# Side-chain requirements for a minibinder against an Aquimarina deaminase domain

The site on this Aquimarina deaminase domain-containing protein poses a mixed chemical problem. A β-strand offers backbone groups for hydrogen bonding, but its nonpolar side chains lie among acidic ones, next to a partly polar helix. A binder has to pair with the strand and cover the nonpolar surface while accommodating the charges. All structures and binding outcomes described here come from computation, not experiment.

Target sequence, possibly one domain of the protein: MQRVSTRSDIYEQSKIFPKERLKEFKKSFGKRNLASIKGNVGNKKYSGKIRRSGDEFEGNPIFDTYKVDKQGNIDVDGAWSREWDTEYVMLSEIAQSKGAVKGGVYPKVKGEIIISSELPYCVSCQGVIQDFSDMFPNLDVILIDGLR

Starting 69-residue minibinder: QRLSERRVVGEAVLPSGRRVRLEVDENGRAVARRVDTDEIIAEALPASSFRMLNGRIPMISFPNNPRLQ

A model of the two together, with the target as the first chain:
């Protein structure tokens, strides 16, 4: 059974993926980010499943976000909350799975994750990633963006 | 002549002490590789930029749409 390597699928989707998204999400193509996390955090594995922005994190907030506009300006007119960004939600869920709370530091959590994003990380998500890395100082984090 | 070398275009040391490098092959495919095991941990085309976020988080950016959200 060949479900094709994840790297090959992402590359081919970067070439033909807009066509498939257009068939299903014609009017919304390009508006929602696609991202994934692959690796492990402690004994929990993450397969690299593609996730679309717009989900809501369920639980008490663990990380802070900023309102950011399209140009990266913080707290200006036209800026919007980034609590539905894919990276925010995915990292909040990982932290929650480890029982983490805002401001906590958990050096016993180890592993390595690759966070991949179709679009560039905005300034708010870069802050979330930095706080996540500070929270898990012995977890290797590698970022990839611009894959669209 | 037909054998190509992967070019190293960036490198980072992770908190664990492990090394990751960004390589580009003859076809322009960019990969992030863990140095000690040769494992490819990320790949994409075309070649990209490489920087450190917060001095310790390697970020590999491909030149697609840098400011769209």
């Amino acid at each position: 059974m060949q479900r094709v390597s994840t790297r090959s699928d992402i590359y081919e989707q970067s070439k033909i993926f807009p066509k498939e998204r257009l068939k299903e999400f014609k009017k919304s193509f390009g508006k929602r980010n696609l991202a994934s996390i692959k690796g492990n955090v402690g004994n929990k594995k993450y397969s690299g499943k593609i996730r679309r922005s717009g989900d809501e994190f369920e639980g008490n907030p663990i990380f802070d976000t900023y309102k950011v506009d399209k140009q990266g300006n913080i707290d200006v007119d036209g800026a919007w909350s980034r609590e539905w960004d894919t990276e925010y939600v995915m990292l909040s869920e990982i932290a929650q799975s480890k029982g983490a709370v805002k401001g906590g530091v958990y050096p016993k959590v180890k592993g390595e994750i690759i966070i991949s994003s179709e679009l560039p990380y905005c300034v708010s998500c870069q802050g979330v990633i930095q706080d996540f890395s500070d929270m898990f100082p012995n977890l290797d984090v590698i970022l990839i963006d611009g894959l669209r | 002549q037909r054998l190509s070398e992967r070019r190293v275009v960036g490198e980072a040391v992770l908190p664990s002490g492990r090394r990751v490098r960004l390589e580009v092959d003859e076809n322009g495919r960019a990969v992030a590789r863990r140095v000690d095991t040769d494992e490819i941990i990320a790949e994409a085309l075309p070649a990209s930029s490489f920087r450190m976020l917060n001095g310790r988080i390697p970020m590999i950016s491909f030149p697609n749409n840098p400011r769209l959200q």

Initially, the binder's sixth strand pairs with target Leu143 and Asp145. Each variant makes one substitution in the binder and is compared with the best design so far.

## The helix face and the strand beside it

Arg56→Ile weakens predicted binding. In the binder's sixth strand, arginine hydrogen-bonds to target Ser133 and the Pro137 backbone and forms a salt bridge with Asp134. Isoleucine can do neither, which may explain why the variant has no reliable pose.

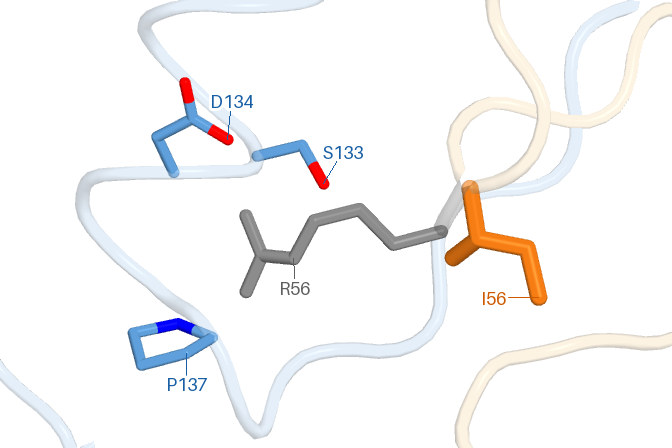
Arg56→Ile near target Ser133, Asp134 and Pro137, with the old side chain gray, the new one orange and target residues blue. Only one of the repeated predictions is pictured each time, with dashes for its possible hydrogen bonds; some don't hold up in repeat predictions, and the text doesn't count them.

Ser16→Arg leaves predicted affinity about the same. This loop serine hydrogen-bonds to target Asp140 through both backbone and side chain. In a shifted pose, arginine forms a salt bridge with Asp140, lies against target Asn138 and hydrogen-bonds to its backbone, apparently an even exchange.

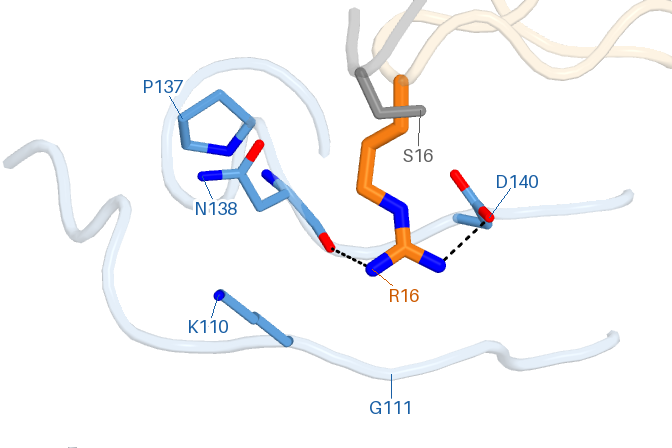
Ser16→Arg with target Pro137, Asn138 and Asp140.

Leu14→Met has little predicted effect. The pose moves, but methionine in the first strand covers target Asp140 and Ile142 as leucine does, suggesting that either sizeable nonpolar side chain serves.

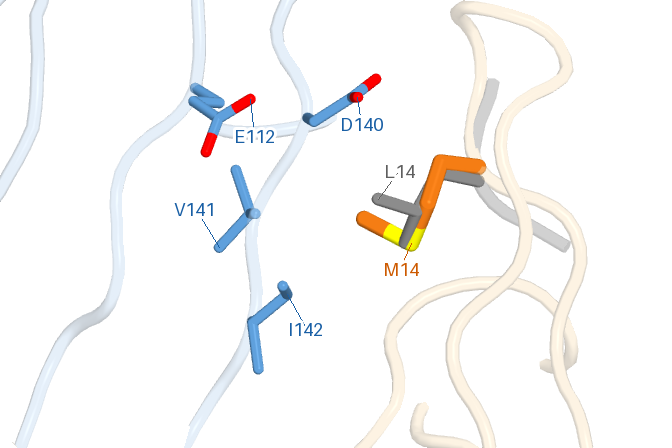
Leu14→Met with target Asp140, Val141 and Ile142.

The calculation is indifferent to Pro58→Ile. Both residues touch target Ile142 and make a backbone hydrogen bond with Leu143. Isoleucine, which has the amide hydrogen that proline lacks, adds one with Val141. Binder Pro15, Ala42 and Asn65 also gain contacts, without evident benefit.

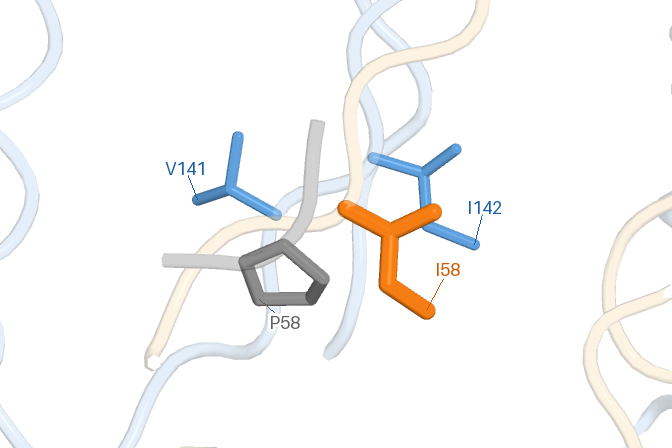
Pro58→Ile with target Val141 and Ile142.

With Leu53→Val, predicted affinity falls. Leucine extends from the fifth strand to Gln126, Ile129 and Gln130 on the target helix. The variant cannot be placed confidently, perhaps because valine is too short to span that surface. The starting sequence remains the best design so far.

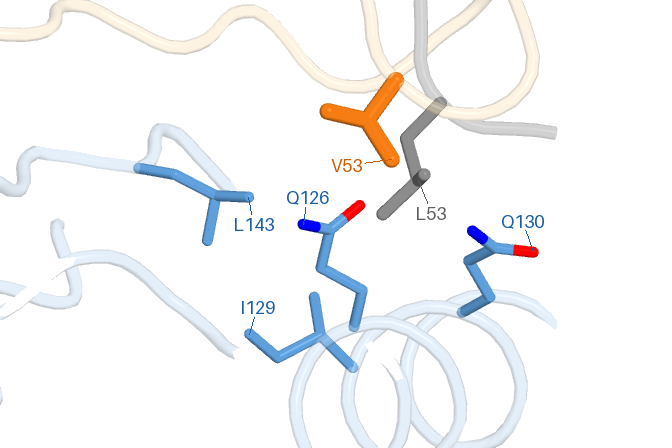
Leu53→Val with target Gln126, Ile129, Gln130 and Leu143.

## The sheet surface and its flanking loops

Arg34→Tyr is favored by the calculation and is carried forward. Arginine in the third strand forms a salt bridge with target Glu112, whereas tyrosine rests on target Ile142 in an adjusted pose. Covering nonpolar surface is plausibly worth more here than an ion pair that competes with water.

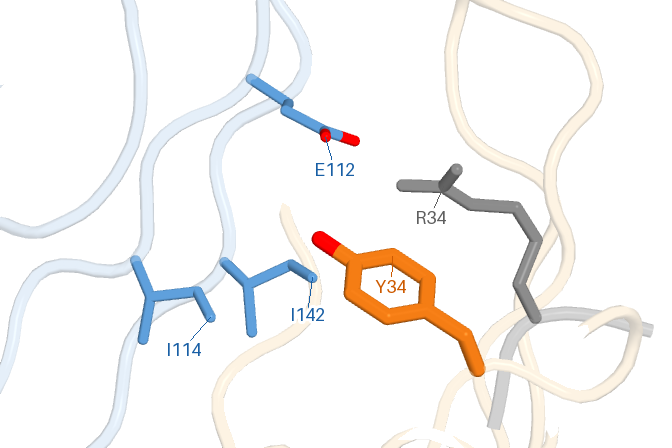
Arg34→Tyr with target Glu112, Ile114 and Ile142.

Asn65→Trp makes little difference to predicted binding and is not kept. As the pose changes, this loop position trades target Ile10 and Arg148 for Arg7 and Ser8. Binder Ser61 and Pro63 now touch target Leu147, and binder Phe62 exchanges packing on it for a backbone hydrogen bond. These changes seem to balance.

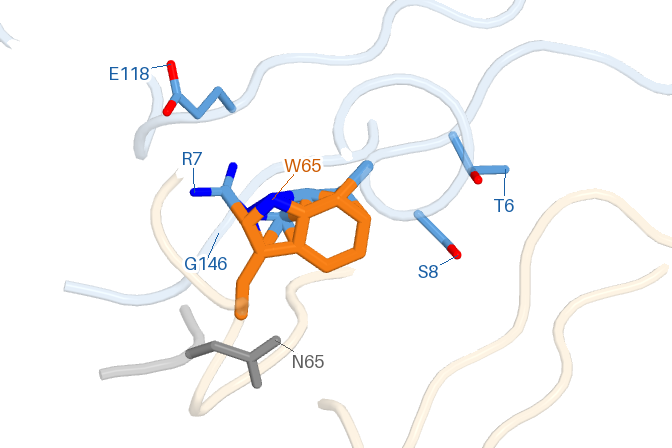
Asn65→Trp with target Thr6, Arg7 and Ser8, the old binder overlaid on the new pose.

Predicted binding is much weaker with Ile60→Leu. Isoleucine anchors the strand pairing through backbone hydrogen bonds with target Leu143 and Asp145. Leucine has the same backbone groups, yet no dependable pose emerges. The contacts do not explain this, although isoleucine's β-branching may help hold the strand extended.

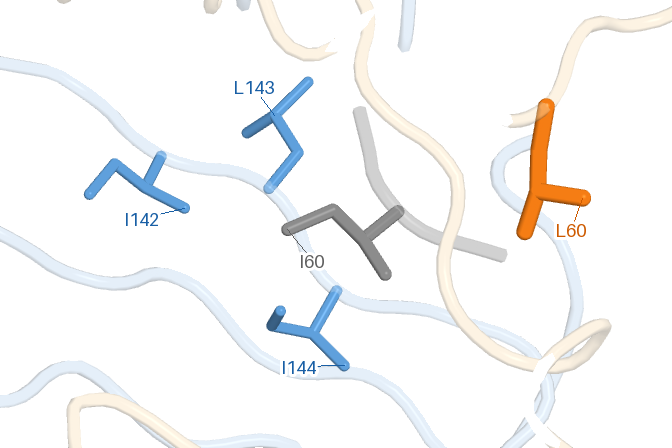
Ile60→Leu with target Ile142, Leu143 and Ile144, the variant overlaid on the earlier pose.

Ile57→Thr is strongly disfavored by the calculation. Isoleucine fits between the target's helix and strand, touching Ile129, Ser133, Val141 and Leu143. Threonine keeps the β-branch but is smaller and brings a hydroxyl to a largely nonpolar patch, a likely reason that its placement is uncertain.

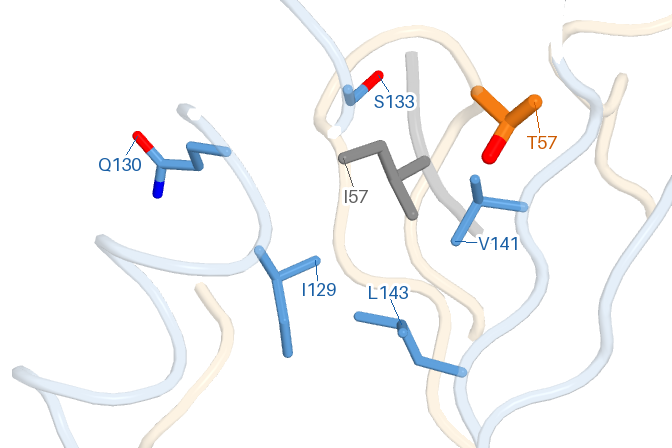
Ile57→Thr with target Ile129, Ser133, Val141 and Leu143, the variant overlaid on the earlier pose.

For Ile40→Ala, the predicted effect is sharply negative. In the best design so far, this loop isoleucine only grazes target Lys15, yet the alanine variant has no well-defined pose. So slight a contact cannot account for the loss, and the side chain may instead support the binder's own fold.

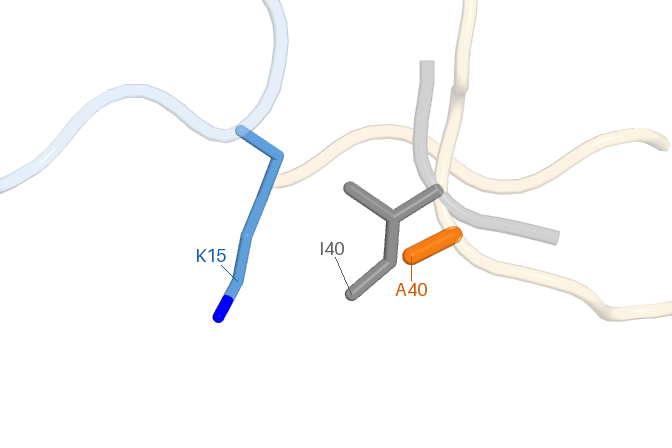
Ile40→Ala with target Lys15, the variant overlaid on the earlier pose.

Predicted affinity rises with Met59→Ile, which joins Tyr34 in the best design so far. Methionine reaches target Tyr121, Gln126 and Leu143, while isoleucine, in a shifted pose, touches only Leu143. Since the contacts shrink, the gain may come from a less flexible, β-branched residue that suits the pairing strand.

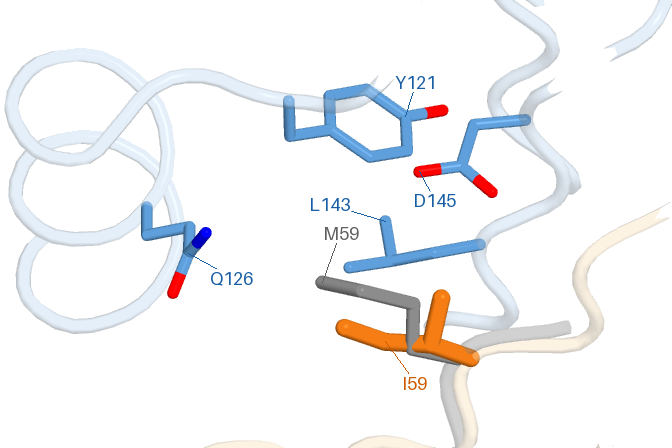
Met59→Ile with target Tyr121, Gln126, Leu143 and Asp145.

## The acidic rim and the binder's tail

Leu14→Ala makes predicted binding far weaker. Leucine lies across target Asp140 and Ile142, and with alanine the complex is no longer modelled with confidence. Given that methionine is tolerated, the position appears to need nonpolar bulk that a methyl group cannot supply.

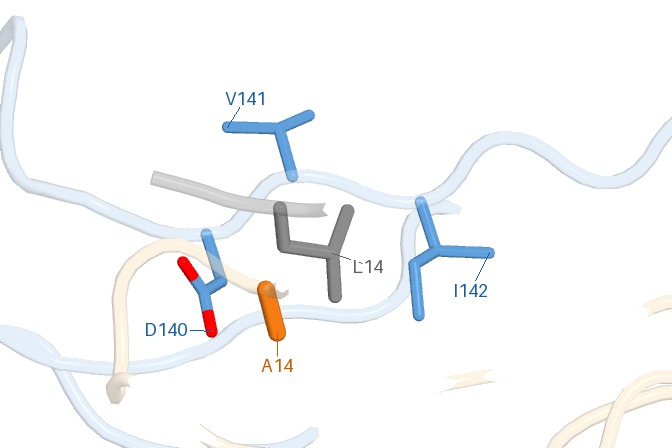
Leu14→Ala with target Asp140, Val141 and Ile142, the variant overlaid on the earlier pose.

Predicted affinity falls steeply with Ser16→Asp, and the pose becomes unreliable. The substitution puts a carboxylate where serine hydrogen-bonds to target Asp140. Charge repulsion is the likely cause, consistent with the tolerance of both neutral serine and positive arginine.

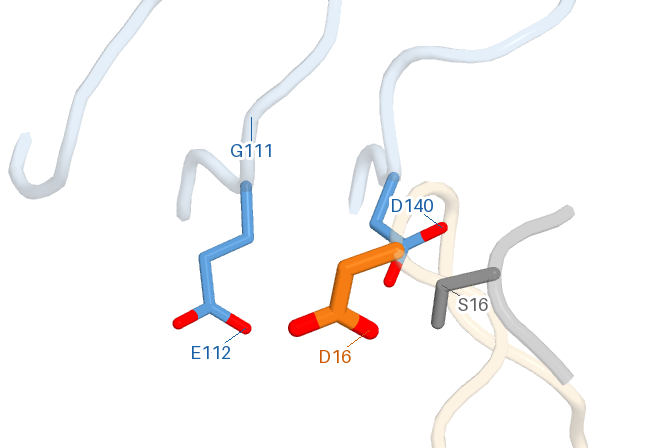
Ser16→Asp with target Gly111, Glu112 and Asp140, the variant overlaid on the earlier pose.

Gln69→Met is essentially neutral in the calculation and is not retained. The terminal glutamine only brushes target Lys70, while methionine meets target Phe29 in a shifted pose. A contact from a potentially mobile chain end probably contributes little.

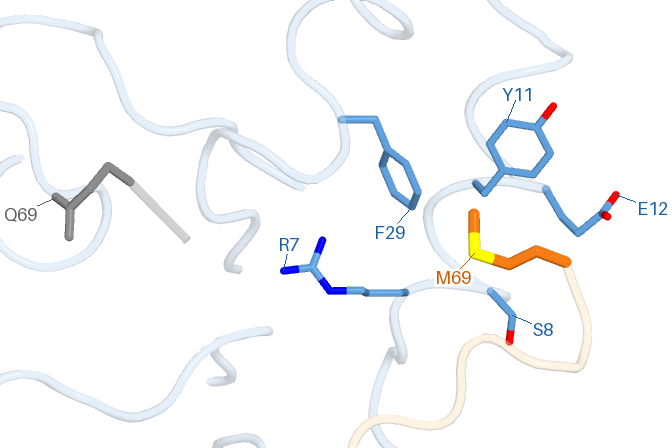
Gln69→Met with target Arg7, Tyr11 and Phe29, the old binder overlaid on the new pose.

## Positions behind the contact surface

The predicted effect of Leu45→Pro is positive, and the substitution is kept. Neither residue at this loop position contacts the target consistently. The pose shifts and binder Phe62 loses its packing on target Leu147, so the contacts offer no explanation. Proline may stiffen the loop in a useful shape.

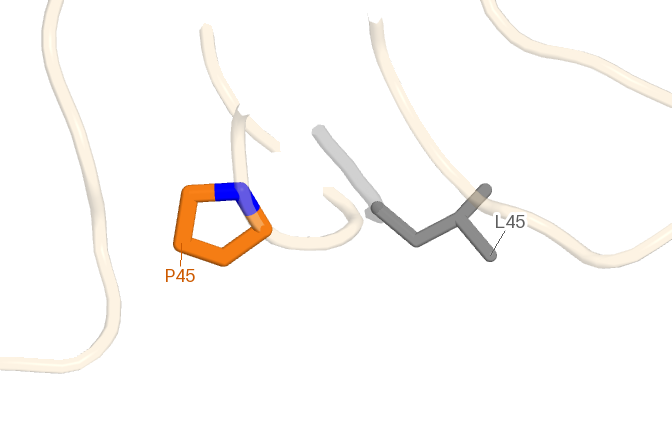
Leu45→Pro, with no target residue close enough to be drawn.

Ala44→Gly gives stronger predicted binding and is carried forward alongside Pro45. This fourth-strand position makes no lasting target contact before or after, but binder Ile60 gains packing on target Ile144. The missing methyl or glycine's backbone freedom may let the binder settle more closely.

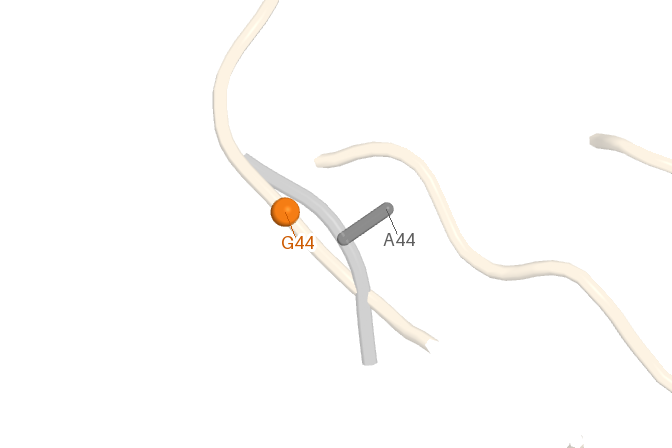
Ala44→Gly, with no target residue close enough to be drawn.

With Met52→Leu, predicted affinity is roughly unchanged, and methionine stays. Neither side chain engages the target steadily from this fifth-strand position. The pose shifts and binder Ile60 loses its contact with target Ile144, suggesting that this contact alone is not decisive.

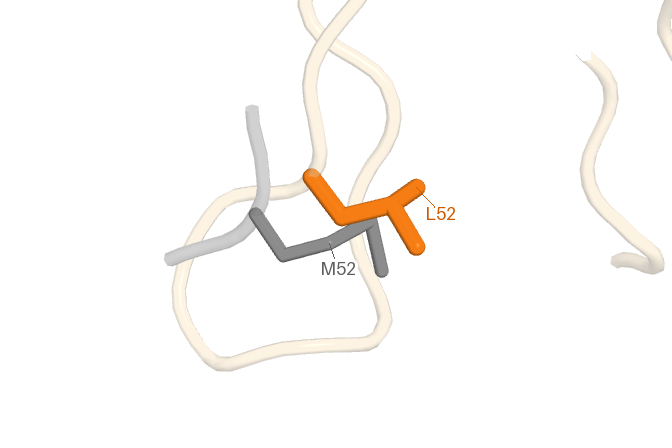
Met52→Leu, with no target residue close enough to be drawn.

Ser48→Ala is neither favored nor disfavored by the calculation, and serine stays. The loop position has no persistent target contact in either form. Binder Arg56 gains packing on target Ser133, with no apparent advantage.

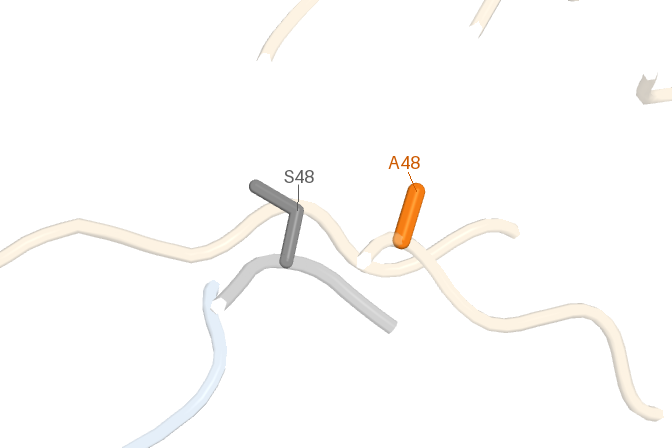
Ser48→Ala, with no target residue close enough to be drawn.

## The resulting interface

The best design overall combines Arg34→Tyr, Met59→Ile, Leu45→Pro and Ala44→Gly. Its predicted binding is much stronger than that of the starting design, and its interface is modelled with confidence.

Final sequence: QRLSERRVVGEAVLPSGRRVRLEVDENGRAVARYVDTDEIIAEGPPASSFRMLNGRIPIISFPNNPRLQ

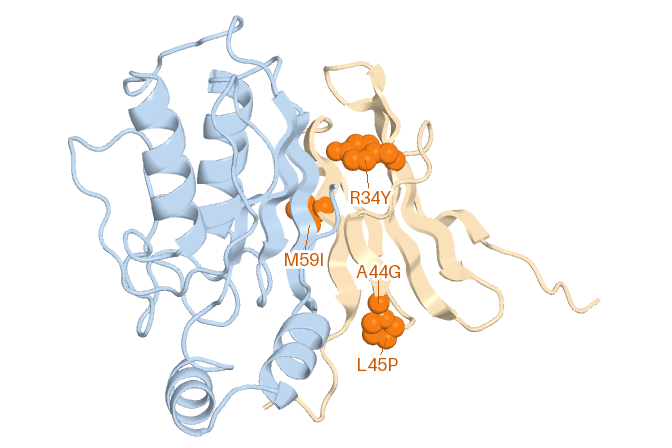
The whole final complex, with the target pale blue, the binder pale orange and side chains that differ from the start as orange spheres.

The predictions favor a binder whose backbone pairs with target Leu143, Asp145 and Leu147, here through binder Pro58, Ile60, Phe62 and Asn64. Within that strand, isoleucine is preferred to methionine at position 59 and, strongly, to leucine at 60. Against the target helix, the calculation favors nonpolar Ile57, the reach of Leu53 and a long polar residue such as Arg56.

Target Ile142 is best covered, in the models, by nonpolar side chains: leucine or methionine at binder position 14 and tyrosine at 34, alongside binder Val20 and Ile41. Target Asp140 accepts a hydrogen-bond donor at binder position 16, either serine or arginine. Away from the contact surface, binder Gly44 and Pro45 are favored, probably for their effect on backbone shape.

The predictions argue against an acid facing target Asp140, smaller side chains at binder positions 14, 40 and 53, a small polar residue at 57, and a nonpolar one such as isoleucine at 56. New contacts from the binder's tail bring no clear predicted gain.